The target is a YolD-like protein from Virgibacillus, and the sequence used here may cover just one domain of it.

Target sequence: MSKDRGTIKWASLMLPEHVKLLQDMWRDDYRMSRPVLDSQETEMLNAQILEAFEYKSAISVSIYSDGTVINRLGIITKLDSQTNNVILQLTDSTQITIAFDDILSITIR

The binder is a nanobody, with this starting sequence: QVQLQESGGGLVQPGGSLRLSCAASGSISIIYATGWYRQPPGKQREWVATIYFFSRTDYADSVKGRFAISRDNAKNTVYLQMNDLKPEDTAVYYCNARSSGSSSWGQGTQVTVSS

This is the structural model for those sequences.
Amino acid sequence: MSKDRGTIKWASLMLPEHVKLLQDMWRDDYRMSRPVLDSQETEMLNAQILEAFEYKSAISVSIYSDGTVINRLGIITKLDSQTNNVILQLTDSTQITIAFDDILSITIR
Amino acid sequence: QVQLQESGGGLVQPGGSLRLSCAASGSISIIYATGWYRQPPGKQREWVATIYFFSRTDYADSVKGRFAISRDNAKNTVYLQMNDLKPEDTAVYYCNARSSGSSSWGQGTQVTVSS
């Protein structure tokens, strides 16, 4: 059951270049507090991650890291619901572990 | 396509407990959320609780503290533990599994709380 124009976060509607600009400003001037996702955002993120994993889609992941937002490009190779971690293989073939709670959004290429 | 089978319903006295099960089979699509819903007699279906793939749970206010949703990945089964049952919990309980591009409903299991 869809409900939702009122619960879509503005950041999910922003163009990627505007998100990057805001992230750059915050890194230079202010430490950002961790954003808290609501229930609809959490459901959407779960769905997007699993879809990207199922199709092995190339994605860009926006990750909260120590007061800033960083972006990583890669493919999800493993999901771990017990530890709430996502394993992302980067374009240089290295793998990183990302806590689900640190993921703000993903963009499927 | 995911197939869902609910079980564990029955007749119970107020203050009693039941545990509902929702066993998933069929399609290899990964389920990102499983929810419990209920339809009281003569009323519309209402949401009860949800568990997500990344093990977060949410509950309707009317059941918080009394109901607990959980998952056993080895058995592909989601549970709803219902404690301190009240007559207003009487309903057909349905599970719903959401995967990429689709959702599936179970057939429902009757819970009757009668003094």

The site on the target centres on a helical stretch from S39 to E54, bordered by L37 and D38, the strand and loop residues from L79 to V86, and F100 and D101. Numbering runs sequentially along each chain and follows no antibody scheme. All structures and binding outcomes here are computed predictions, and none has been measured.

Changing the binder's F to L at position 53, in CDR2, gives a variant that scores far below the starting design. The phenylalanine rests against target L50, L79 and S81, whereas with leucine the nanobody has no reliably predicted placement. Both side chains are hydrophobic, so the shorter, branched shape may be the problem.

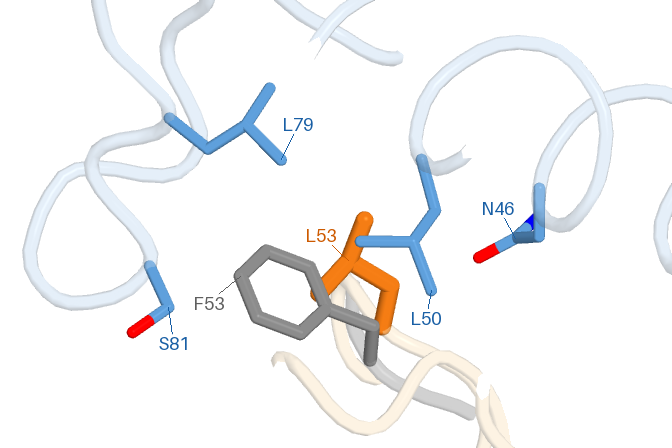
F to L at binder position 53 near target N46, L50, L79 and S81, with the old side chain in gray, the new one in orange and target residues in blue. Each close-up shows one of several predicted models, with close polar atoms joined by dashes; the text follows the consensus of the predictions, so the two can differ.

Next door, F to I at position 54 also scores far below the starting design. Binder F54 lies among target I49, L79, N84, V86 and F100, and its backbone hydrogen bonds to N46. The variant yields no dependable model of the complex, which suggests that isoleucine cannot fill this largely hydrophobic pocket as a flat ring does.

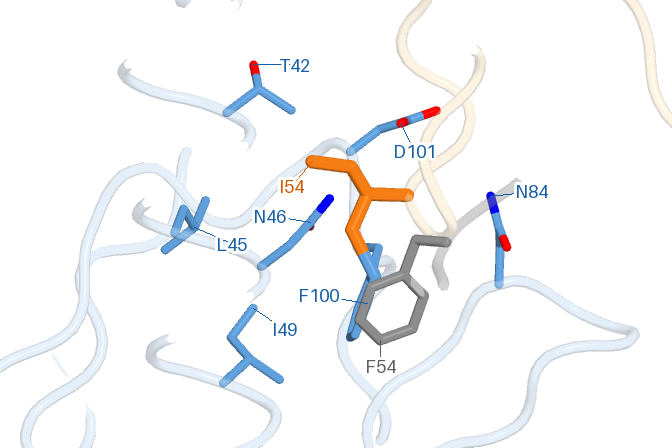
F to I at binder position 54, with target residues including N46, I49, N84 and F100.

With R to K at position 98, in CDR3, the variant scores above the starting design and becomes the best design so far. Arginine and lysine each form a salt bridge with target E43. Lysine's smaller charged group may fit more easily, but the contacts do not explain the gain.

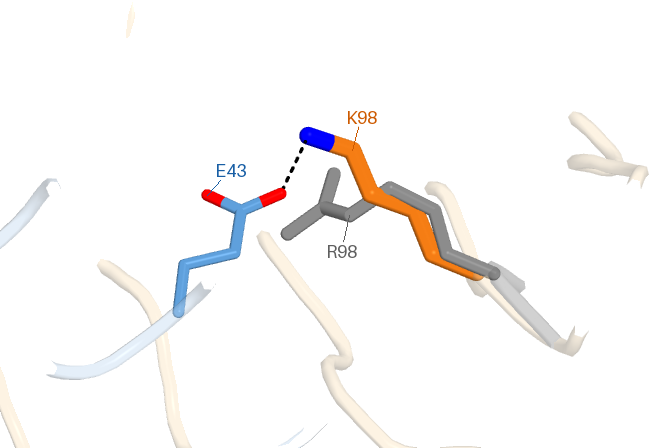
R to K at binder position 98, beside target E43.

The substitution Y to G at position 32, in CDR1, scores below the best design so far. The tyrosine covers target E43, N46, A47 and L50, while glycine offers only a backbone hydrogen bond to N46. New hydrogen bonds join binder Y52 to target E43 and binder S100 to target E54, but binder I30 leaves L50, Y52 leaves T42, and K98 loses its salt bridge. The ring thus appears to support the surrounding interface too.

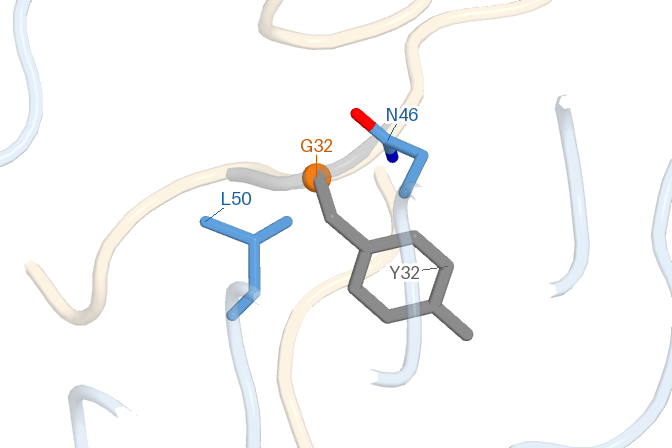
Y to G at binder position 32 near target N46 and L50, with the old binder overlaid on the new pose.

Y to T at position 32 lands far below the best design so far. No trustworthy placement emerges, so tyrosine's contacts along the target helix have no clear replacement. Threonine keeps a hydroxyl but lacks the broad ring that both substitutions suggest is useful here. Why it fares worse than glycine is unclear.

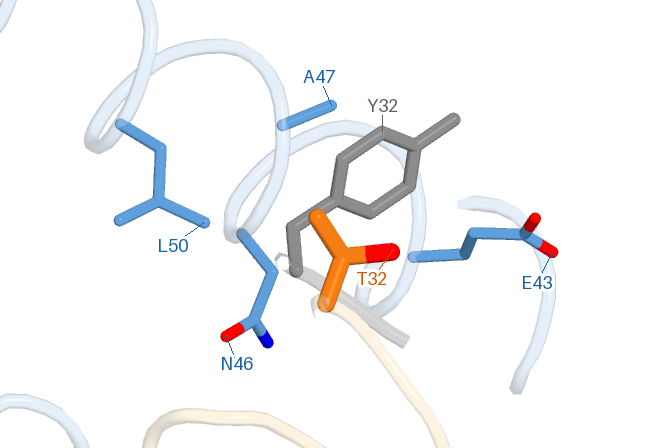
Y to T at binder position 32, with target E43, N46, A47 and L50.

Replacing R with L at position 56, in CDR2, scores below the best design so far. In that design the arginine lies against target T42 and F100, hydrogen bonds to T42 and forms a salt bridge with D101. Leucine keeps the packing but can make neither polar interaction, the likely reason for the drop.

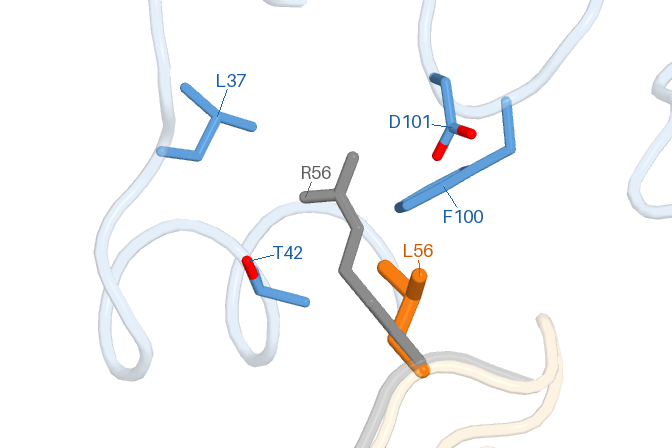
R to L at binder position 56, among target L37, T42, F100 and D101.

D to F at position 58, also in CDR2, scores above the best design so far and is carried forward alongside K98. The aspartate's hydrogen bond to target S39 gives way to a ring lying against D38, S39 and T42, and binder Y52 gains a hydrogen bond to E43. Broader packing probably helps, as may removing a negative charge near the target's acidic D38.

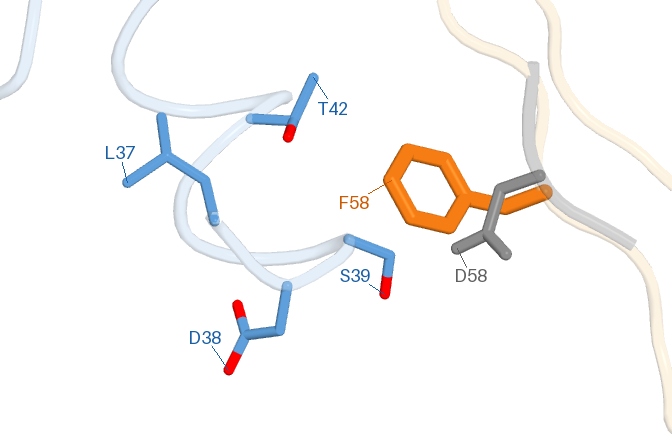
D to F at binder position 58, with target L37, D38, S39 and T42.

A variant with F to M at position 53 scores above the best design so far and takes its place. Methionine keeps target L50 and L79, gives up S81, and reaches N46 and I49. Binder S55 gains a hydrogen bond to N84 and K98 settles against E43, although binder F54 loses its backbone bond to N46. A long, flexible side chain may follow this surface better than a rigid ring, with a reach that leucine lacks.

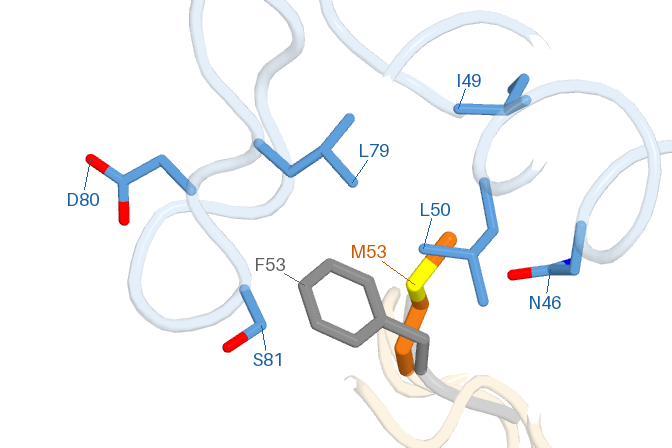
F to M at binder position 53, with target residues including N46, I49, L50 and L79.

G to R at position 101, in CDR3, scores about level with the best design so far and is not kept. Neither residue makes lasting contact with the target, so the added charge seems to have no partner.

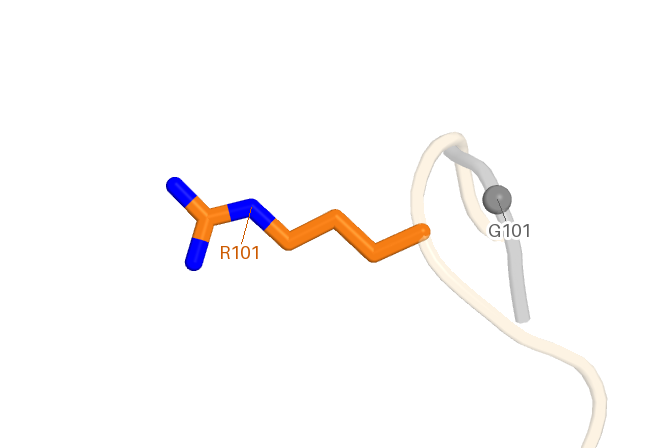
G to R at binder position 101, with no target residue close enough to be drawn.

In CDR1, I to F at position 30 falls below the best design so far. Isoleucine nestles against target L50 and F53, while phenylalanine meets only E54. The larger side chain apparently trades a hydrophobic patch for a charged neighbour less suited to it.

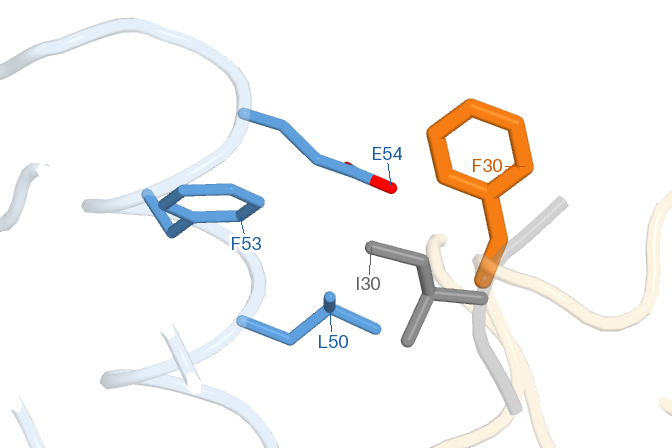
I to F at binder position 30, near target L50, F53 and E54.

F to D at position 58 restores the starting residue and scores below the best design so far. The hydrogen bond to target S39 returns in place of the ring's packing on D38, S39 and T42. Binder F54 regains its backbone bond to N46 and touches S81, and binder S55 meets F100. However, binder Y52 loses its bond to E43, M53 leaves N46 and F54 leaves I49. The preference for phenylalanine at 58 therefore holds with either F or M at binder position 53.

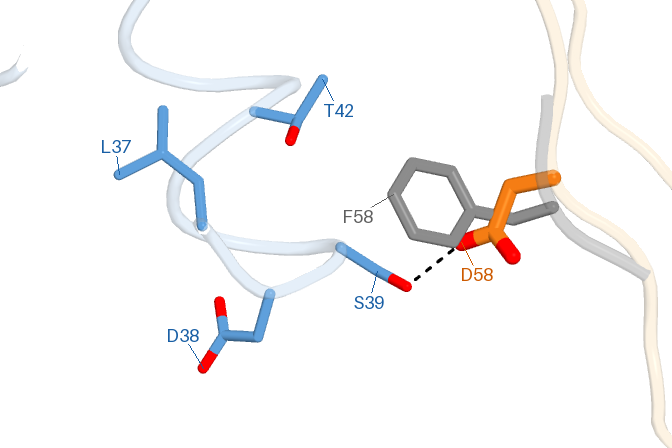
F to D at binder position 58, with target L37, D38, S39 and T42.

When Y changes to H at position 52, in CDR2, the variant scores far below the best design so far. Tyrosine spans target T42, E43 and N46 and hydrogen bonds to E43. Histidine sits against S39, T42 and E43 and bonds to the S39 backbone instead. Binder F54 and R56 gain hydrogen bonds to N84 and T42 respectively, but M53 comes away from L50 and L79. The smaller ring seems to shift the loop at the expense of hydrophobic packing.

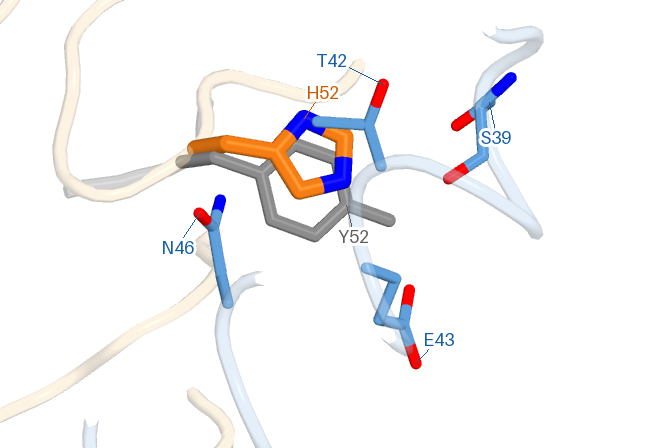
Y to H at binder position 52, with target S39, T42, E43 and N46.

Putting R in place of I at position 30 scores below the best design so far. Arginine forms a salt bridge with target E54 but abandons L50 and F53. Binder N73 picks up Q82, while M53 loses L79 and binder S100 loses its hydrogen bond to E54. As with phenylalanine, reaching E54 does not seem to repay leaving the hydrophobic patch.

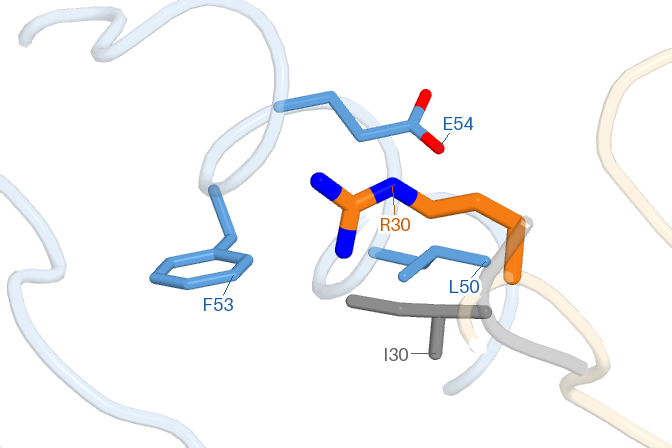
I to R at binder position 30, near target L50, F53 and E54.

The variant carrying F to W at position 54 scores far below the best design so far. Tryptophan retains target I49, N84 and F100 and adds N46, but misses L79 and V86. Its neighbour, binder M53, also loses N46, L50 and L79. Taken with the isoleucine result, this suggests a pocket selective for size and shape, in which the double ring is too bulky to seat properly.

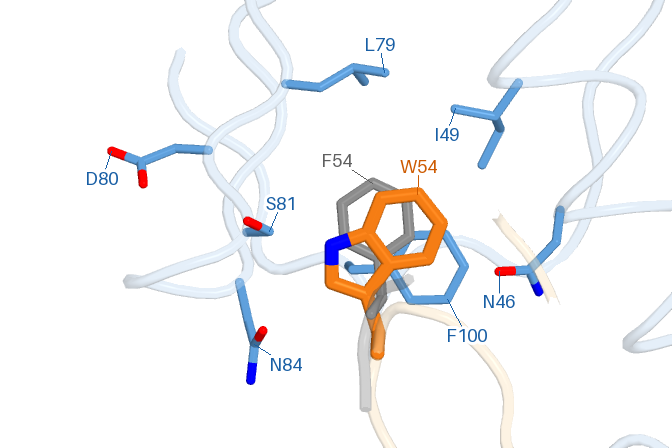
F to W at binder position 54, with target residues including N46, I49, L79, N84 and F100.

For I to T at position 28, in CDR1, the score is essentially unchanged, and the best design so far stays as it is. Neither side chain consistently touches the target, which probably explains why the change in polarity matters so little.

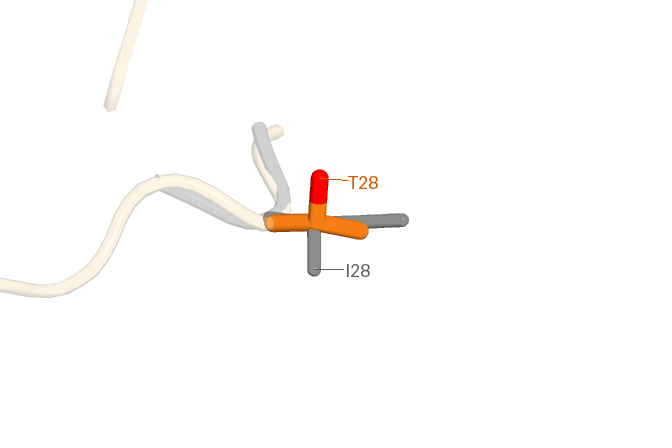
I to T at binder position 28, with no target residue near enough to be shown.

Y to Q at position 52 comes in far below the best design so far. Glutamine stays against target T42 and E43 and hydrogen bonds to T42, N46 and the S39 backbone, but lacks tyrosine's bond to E43. Binder A33 now touches E43 and binder F54 touches S81, yet M53 loses L50 and both M53 and F54 lose L79. As with histidine, the new hydrogen bonds appear unable to offset the disturbed hydrophobic contacts.

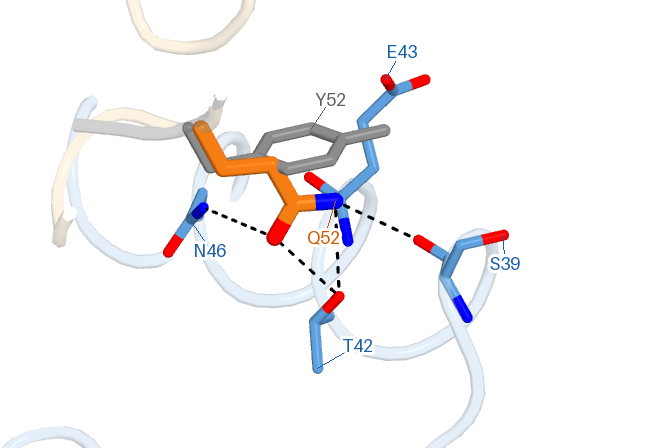
Y to Q at binder position 52, with target S39, T42, E43 and N46.

The best design overall combines R to K at position 98, D to F at position 58 and F to M at position 53. It scores far above the starting design, and its interface is predicted with confidence.

Final sequence: QVQLQESGGGLVQPGGSLRLSCAASGSISIIYATGWYRQPPGKQREWVATIYMFSRTFYADSVKGRFAISRDNAKNTVYLQMNDLKPEDTAVYYCNAKSSGSSSWGQGTQVTVSS

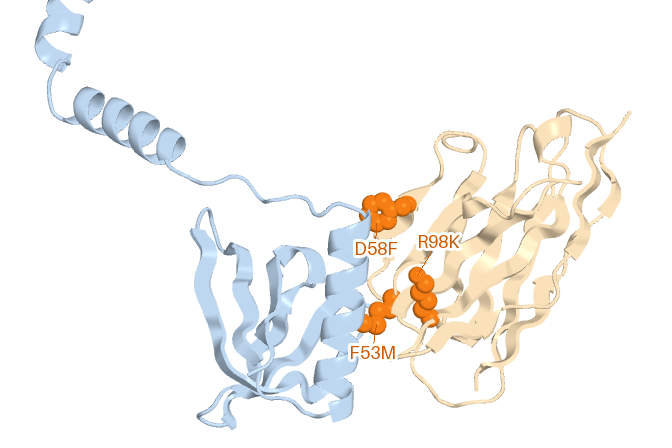
The whole final complex, with the target in pale blue, the binder in pale orange and the side chains that differ from the start as orange spheres.

Against this target, the predictions favor an interface carried mainly by CDR2. Binder position 54 suits phenylalanine, in the pocket of target I49, L79, N84, V86 and F100, and position 53 suits flexible methionine, across N46, I49, L50 and L79. Along the target helix, the preferred binder residues are tyrosines at 32 and 52, a compact hydrophobe such as isoleucine at 30, and an aromatic ring at 58. Positive charges are favored where they have acidic partners, with arginine at 56 facing target D101 and lysine at 98 facing E43. Binder positions 28 and 101 are indifferent to the substitutions tried.

The predictions argue against leucine at 53 or 56, isoleucine or tryptophan at 54, aspartate at 58, larger side chains at 30 and smaller ones at 32 or 52. Above all, they disfavor gaining a hydrogen bond or salt bridge at the cost of packing against target L50 and L79.